The target is signal recognition particle 19 kDa protein from a Desulfurococcaceae archaeon.

Target sequence: MSRELRFNRIVVYPAYFDANLTRKEGRRVPLHLAVPSPSLEHIFSTCKTLGLNPELEPDKTYPRCINAKGRIIIDKRGSKLKTLYLVANELRRTYRRGP

Starting antibody Fv, numbered sequentially along each chain: VH: QVQLVQSGAEVKKPGSSVKVSCKSSGGSISDTTFSWVRQAPGQGLDWMGGIFLDDLSPAYAQKFQGRVTISADIFSNTAYMELNSLTSEDTAVYFCARLTVLEDDELVSVWGQGTTVTVSS VL: QSALTQPPAVSGTPGQRVTISCSGSDSNIRYPEVNWYQQFPGTAPKLLIYSNNYRPSVVPDRFSGSKSGTSASLAISGLQSEDEAEYYCAAYDFRLDEWVFGGGTQLTVL

Predicted starting complex, target first:
Amino acid sequence: MSRELRFNRIVVYPAYFDANLTRKEGRRVPLHLAVPSPSLEHIFSTCKTLGLNPELEPDKTYPRCINAKGRIIIDKRGSKLKTLYLVANELRRTYRRGP
Amino acid sequence: QVQLVQSGAEVKKPGSSVKVSCKSSGGSISDTTFSWVRQAPGQGLDWMGGIFLDDLSPAYAQKFQGRVTISADIFSNTAYMELNSLTSEDTAVYFCARLTVLEDDELVSVWGQGTTVTVSS
Amino acid sequence: QSALTQPPAVSGTPGQRVTISCSGSDSNIRYPEVNWYQQFPGTAPKLLIYSNNYRPSVVPDRFSGSKSGTSASLAISGLQSEDEAEYYCAAYDFRLDEWVFGGGTQLTVL
Repeated sequence: MSRELRFNRIVVYPAYFDANLTRKEGRRVPLHLAVPSPSLEHIFSTCKTLGLNPELEPDKTYPRCINAKGRIIIDKRGSKLKTLYLVANELRRTYRRGP
Repeated sequence: QVQLVQSGAEVKKPGSSVKVSCKSSGGSISDTTFSWVRQAPGQGLDWMGGIFLDDLSPAYAQKFQGRVTISADIFSNTAYMELNSLTSEDTAVYFCARLTVLEDDELVSVWGQGTTVTVSS
Repeated sequence: QSALTQPPAVSGTPGQRVTISCSGSDSNIRYPEVNWYQQFPGTAPKLLIYSNNYRPSVVPDRFSGSKSGTSASLAISGLQSEDEAEYYCAAYDFRLDEWVFGGGTQLTVL
């Protein structure tokens, strides 16, 4: 893996999108863009749908949340925060397009 | 008290199309989805798709992909479902449902009365 | 065939507690959220439970939802004759990228 690919890629943890967590506990998106307890697989599938070329690292631990295993490496689309909002919005949409 | 009123019953021939409307008496547009669910006689519920009103982005079940078009007109507060290439297997009651997610994550859920579509030769 | 499996029928007597099961997978029940719907003959479905265990304010508190692993359950305590209806579980399946309903369970109140 080249250094250029690493600099164009970001790490995301499930906690970033978790409505059940505070920002101090690791949530990175606003509560209105968050979903409860999103799975690693669901976030991976969402990133794949968005064309962000996700790579799964199932054994990595998020330091702020010891119960959250796994992380995903994705392409950056704009800033890291803009990329997180893109993922969060799509993830939220899948939960809320049902009857 | 939001209510959904659907268009009337239709009888169609195989190979034709049907477009069902679902008019909402009001309600928030923000974080709101219209969904379409059908039920064949004596059968269970079958999700066809839905549309998120914030950006008018539709989603479809794979079973209906390519035959169904779901749309909405925010100004008339009306959602539409058009199903093409009808066969007798499309005979069903077609329901619309409107779901709004409030800021505290409580849901406001309303269903239309259903529209019977009969496909026969 | 549905991705979610429900028993076709259950029964109980007034005052009893009954449960209705819904079996699925990681992609629809374990991780995504489960909803339950009630449908009386000749009428539209009604949202009964959302996000696994939350009740809309208009739904009586004798209805409750839960899940464990790849199985979800709707419980009805203090069973009443007006609870006789068809009940459906539903979930978003993130591998299919669509909502799926269970096959439905007819509840009979004896």

All structures and binding outcomes here are computed, and none comes from an experiment.

## Candidate 1

Q: What does light P32→R, in CDR-L1, do to the starting design?

A: Computed binding goes up sharply. Proline only grazes target Y95, whereas arginine lies against target H42 and S45 and hydrogen-bonds to S45. Its reach and polar tip probably suit this helix, although the binder also repositions. This candidate becomes the parent.

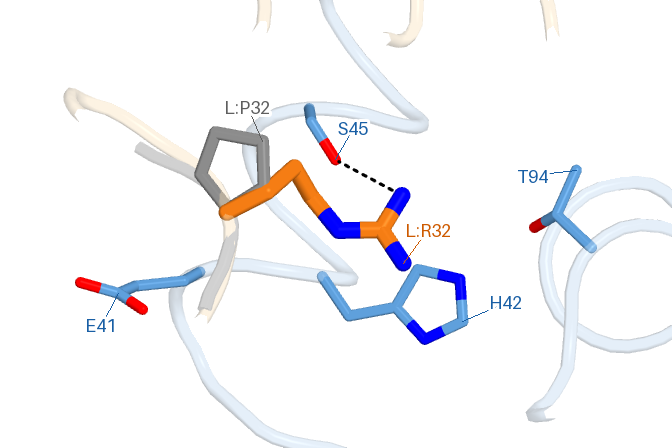
Light P32→R near target E41, H42, S45 and T94, with the old side chain gray, the new one orange and the target's residues blue. Here and below, any dashes link polar atoms that lie close in one sampled model; the discussion ignores those that don't recur across predictions.

## Candidate 2

Q: How does heavy F52→Y, in CDR-H2, compare with the parent?

A: It comes out ahead in the prediction. Phenylalanine rests against target Y95 and R97. Tyrosine keeps the R97 contact and hydrogen-bonds to target R92, so the added hydroxyl is a plausible source of the gain. The substitution is carried forward.

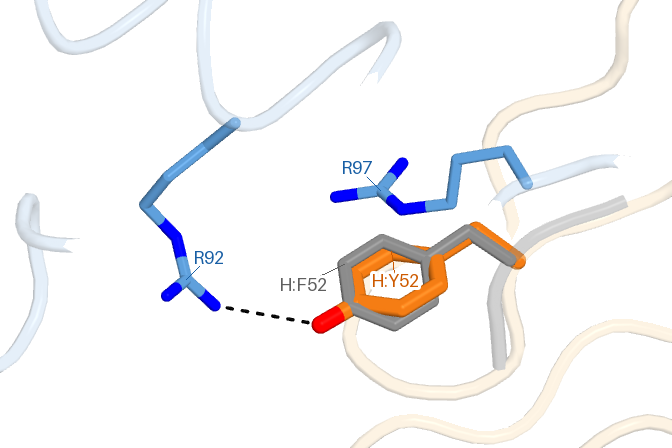
Heavy F52→Y with target R92 and R97.

## Candidate 3

Q: What follows from heavy T33→G, in CDR-H1?

A: A much weaker binder is expected. Threonine sits against target R97, while glycine, lacking a side chain, just brushes target R96. The binder shifts, and heavy Y52 and V101 lose their packing on these arginines. Threonine may help hold this loop in place, and the parent keeps it.

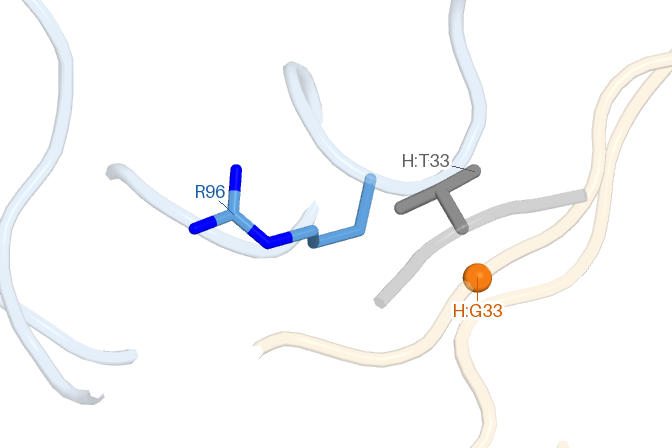
Heavy T33→G beside target R96.

## Candidate 4

Q: How do light E33→N (CDR-L1), F94→S and W99→V (both CDR-L3) fare together?

A: They fall far behind in the prediction. In the parent, light E33 skims target S39 and H42, light F94 meets target S45, and light W99 covers target G98 and P99. The candidate has no reliably modelled placement. Removing two aromatic rings could be costly, but no substitution can be singled out.

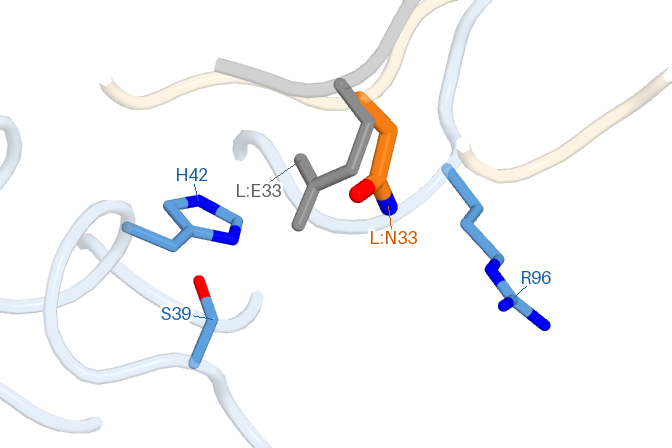
Light E33→N, overlaid on the parent's pose, with target S39, H42 and R96.

## Candidate 5

Q: What is the effect of heavy L99→R, in CDR-H3?

A: Computed binding goes down. Leucine makes only light contact with target R96, G98 and P99. Arginine hydrogen-bonds to the backbone of P99 but brings positive charge close to R96, which loses its contacts with heavy D105 and L107. Repulsion probably outweighs the new bond, and leucine stays.

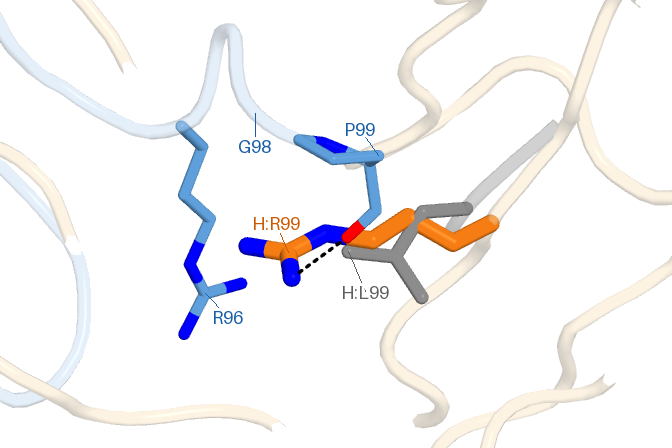
Heavy L99→R among target R96, G98 and P99.

## Candidate 6

Q: Where does light Y92→A, in CDR-L3, leave the design?

A: It is expected to be a far weaker binder. Tyrosine leans on target T94, but alanine makes no lasting contact. The binder moves, and heavy V101 and D105 let go of target R96. Alanine seems to give up an interaction without offering another, so it is not kept.

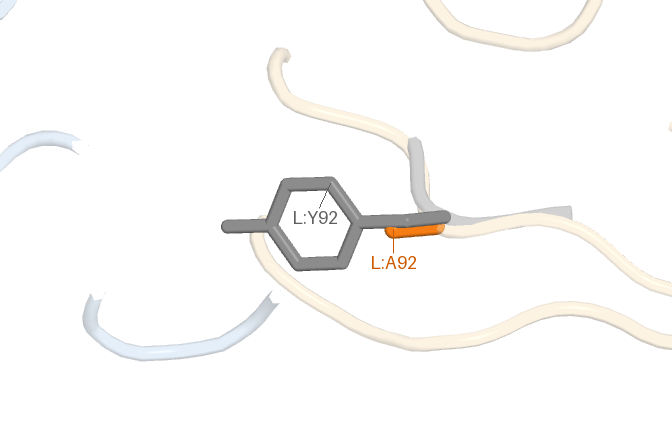
Light Y92→A, with no target residue near enough to be drawn.

## Candidate 7

Q: What happens with heavy Y52→I, light Y50→F (framework) and light D97→S (CDR-L3)?

A: Computed binding drops steeply. In the parent, heavy Y52 hydrogen-bonds to target R92 and packs against target R97, light Y50 lies against target R96, and light D97 forms a salt bridge with target R93. Stripping polar groups from around these arginines may explain the result, but the candidate's pose is uncertain and the effects cannot be separated.

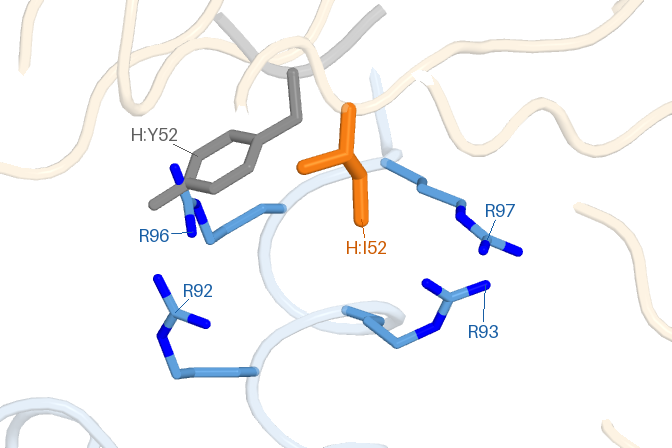
Heavy Y52→I with target R92, R93, R96 and R97.

## Candidate 8

Q: How does heavy T33→R perform?

A: The prediction puts it far behind. Threonine's contact with target R97 gives way to packing against target R96 and P99 and a hydrogen bond to the backbone of target G98. However, the arginine sits near R96's like charge, and the binder shifts. Taken with the glycine result, this suggests that a modest, uncharged side chain fits best. Threonine remains.

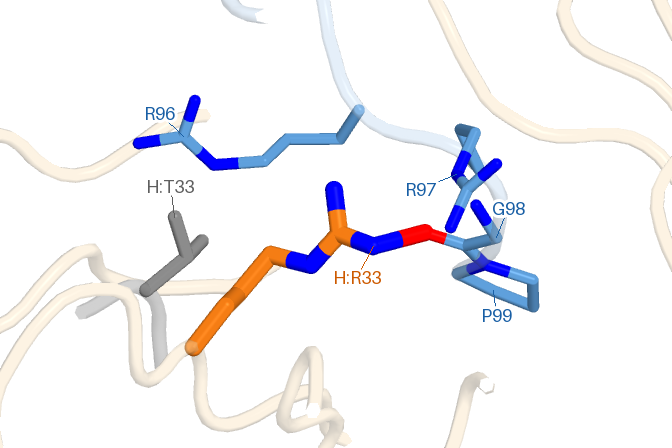
Heavy T33→R alongside target R96, R97, G98 and P99.

## Candidate 9

Q: What comes of combining heavy F34→V (CDR-H1), heavy Y52→L and light R32→G?

A: The expected result is much weaker binding, with no dependable pose. Heavy F34 has no persistent target contact in the parent. Leucine cannot make heavy Y52's hydrogen bond to target R92, and glycine cannot reproduce light R32's contacts with target H42, S45 and T94. Losing that arginine is a reasonable suspect given candidate 1, but it is not tested alone here.

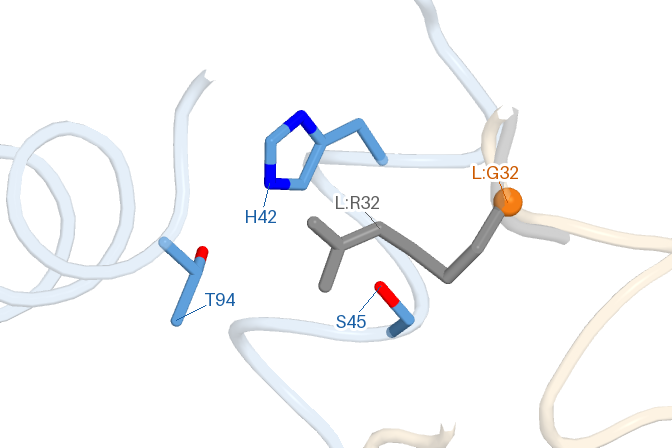
Light R32→G, overlaid on the parent's pose, with target H42, S45 and T94.

## Candidate 10

Q: What does heavy D31→N, in CDR-H1, do?

A: Computed binding goes down. Aspartate forms a salt bridge with target R92, whereas the similarly sized but neutral asparagine rests against target P36. Heavy D105 and L107 also lose target R96. The charge pair appears useful in this parent, which stays unchanged.

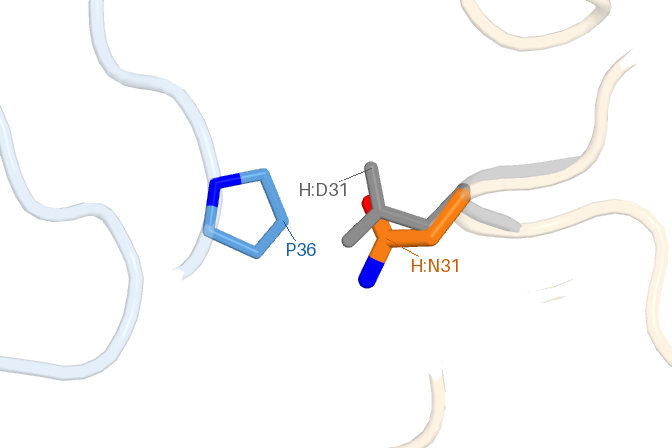
Heavy D31→N next to target P36.

## Candidate 11

Q: How do heavy D31→E, heavy V101→L (CDR-H3) and light Y50→K compare with the parent?

A: Together they come out behind in the prediction. Glutamate keeps the negative charge but trades the bridge to target R92 for packing on target P36 and a hydrogen bond to target Y95. Leucine contacts target R96 as valine does, while lysine loses tyrosine's contact with it. Either loss could contribute, and none of the substitutions is retained.

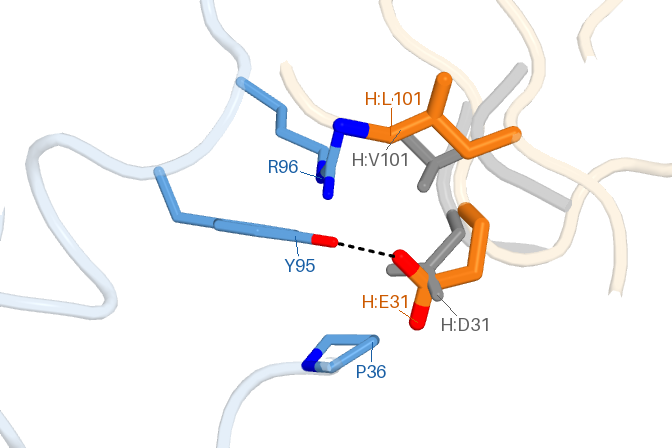
Heavy D31→E and V101→L with target P36, Y95 and R96.

## Candidate 12

Q: What results from heavy Y52→H with light R30→W and Y31→D, both in CDR-L1?

A: Computed binding falls a long way. In the parent, heavy Y52 engages target R92 and R97, light R30 grazes target E41, and light Y31 lies against target E41 and F44. Aspartate in place of that ring might repel E41, but with several changes and no trustworthy pose, this is conjecture.

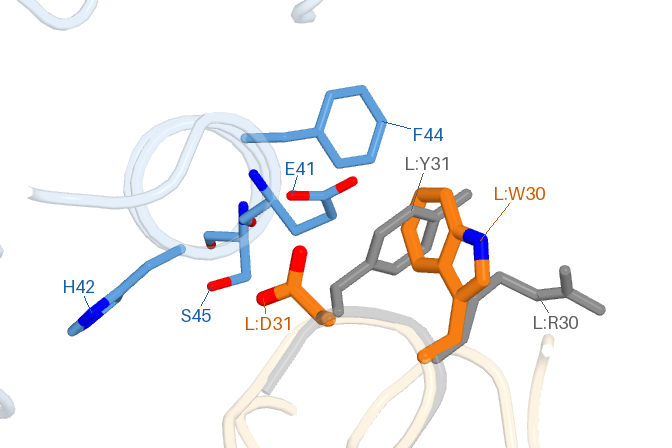
Light Y31→D and R30→W, overlaid on the parent's pose, with target E41, H42, F44 and S45.

## Candidate 13

Q: What is the outcome of heavy D31→N, heavy Y52→F and light Y92→D?

A: This is expected to be a stronger binder. Asparagine again exchanges the bridge to target R92 for contact with target P36, and phenylalanine only brushes R92. Light D92 gives up tyrosine's contact with target T94 but forms a salt bridge with target R97.

Since heavy D31→N loses on its own and heavy Y52→F undoes an earlier gain, the new bridge is a tempting explanation. It would also explain why aspartate fares differently from alanine, though no candidate isolates it. All three substitutions enter the new parent.

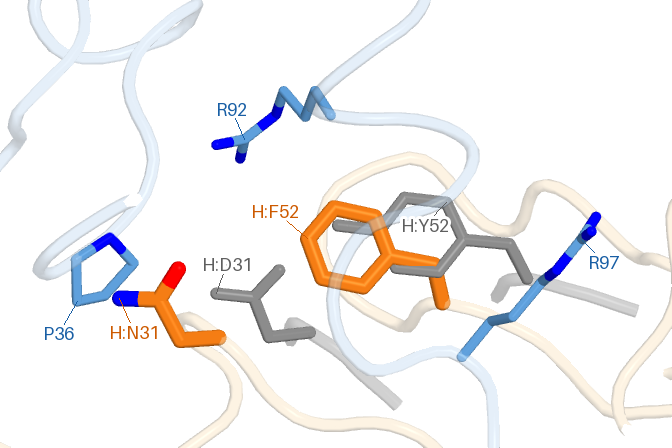
Heavy Y52→F and D31→N with target P36, R92 and R97.

## Candidate 14

Q: How does light R32→Q affect this parent?

A: It lands far behind in the prediction. Arginine packs against target H42 and hydrogen-bonds to target S45, despite lying near the like-charged target R97. Glutamine scarcely reaches H42, the binder shifts, and heavy-chain contacts with target P36 and S37 disappear. Polarity alone seems insufficient, so arginine stays.

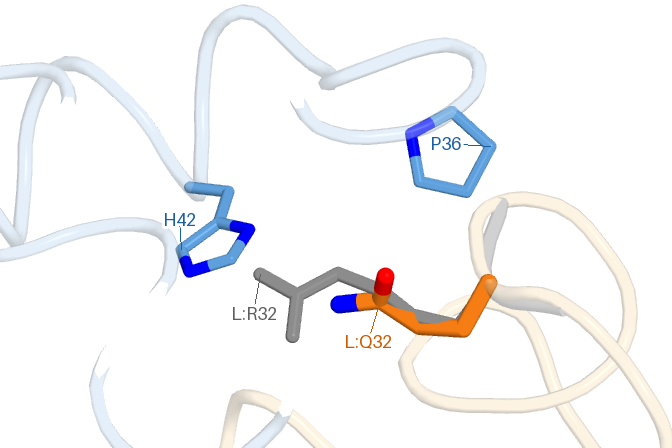
Light R32→Q with target P36 and H42.

## Candidate 15

Q: What about heavy S35→I, in CDR-H1?

A: Computed binding goes down heavily. Serine sits against target P99, and with isoleucine no convincing pose emerges. A bulkier, branched side chain may crowd the space around that proline, but there are no contacts to confirm this. Serine is kept.

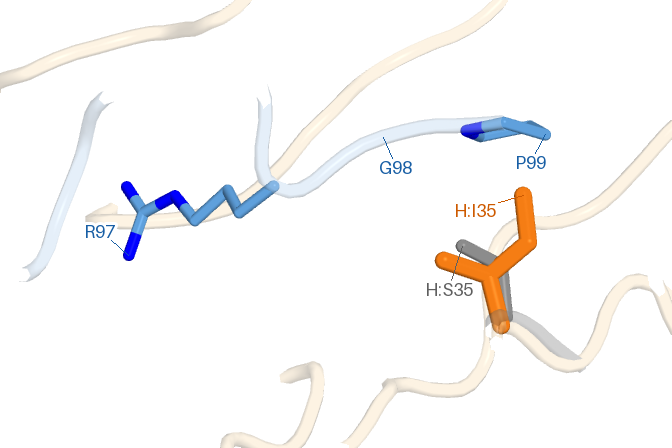
Heavy S35→I, overlaid on the parent's pose, with target R97, G98 and P99.

## The resulting design

Candidate 13 is the best overall, far ahead of the start in computed binding and with a confidently modelled interface. It carries heavy D31→N, light P32→R and light Y92→D, with heavy position 52 back at phenylalanine.

Final sequence: VH: QVQLVQSGAEVKKPGSSVKVSCKSSGGSISNTTFSWVRQAPGQGLDWMGGIFLDDLSPAYAQKFQGRVTISADIFSNTAYMELNSLTSEDTAVYFCARLTVLEDDELVSVWGQGTTVTVSS VL: QSALTQPPAVSGTPGQRVTISCSGSDSNIRYREVNWYQQFPGTAPKLLIYSNNYRPSVVPDRFSGSKSGTSASLAISGLQSEDEAEYYCAADDFRLDEWVFGGGTQLTVL

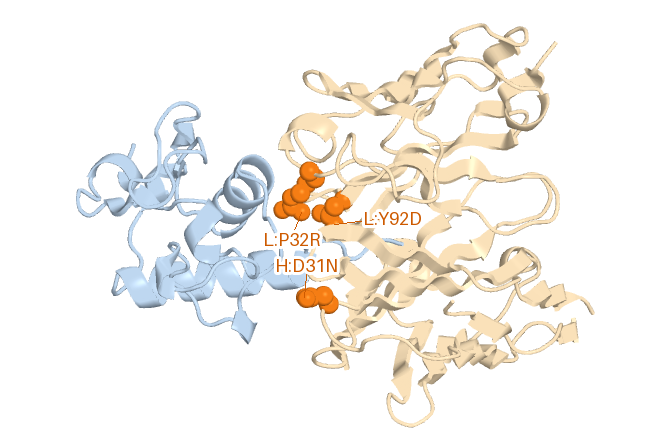
The final complex, with the target pale blue, the binder pale orange and side chains that differ from the start as orange spheres.

## What this target wants

The predictions favor a binder that holds both the target helix around H42 and S45 and the arginine-rich stretch ending at P99. At the helix, they favor arginine at light 32 over proline or glutamine, with aromatic light Y31 and F94 packing nearby.

Target R92, R93 and R97 are met by acidic side chains: heavy D54, light D97 and light D92. Target R96 rests against the nonpolar heavy V101 and L107. Target P99 nestles among heavy S35, L99 and W111 and light Y37 and W99. Heavy 33 is best left as threonine and heavy 35 as a small serine. The leading designs have phenylalanine or tyrosine at heavy 52, although other residues appear there only in combinations.

The predictions disfavor arginine at heavy 33 or 99, close to target R96, added bulk at heavy 35, and trimming heavy 33 or light 92 until its contact is lost. They also show that a substitution that loses alone, such as heavy D31→N, can belong to a favored combination.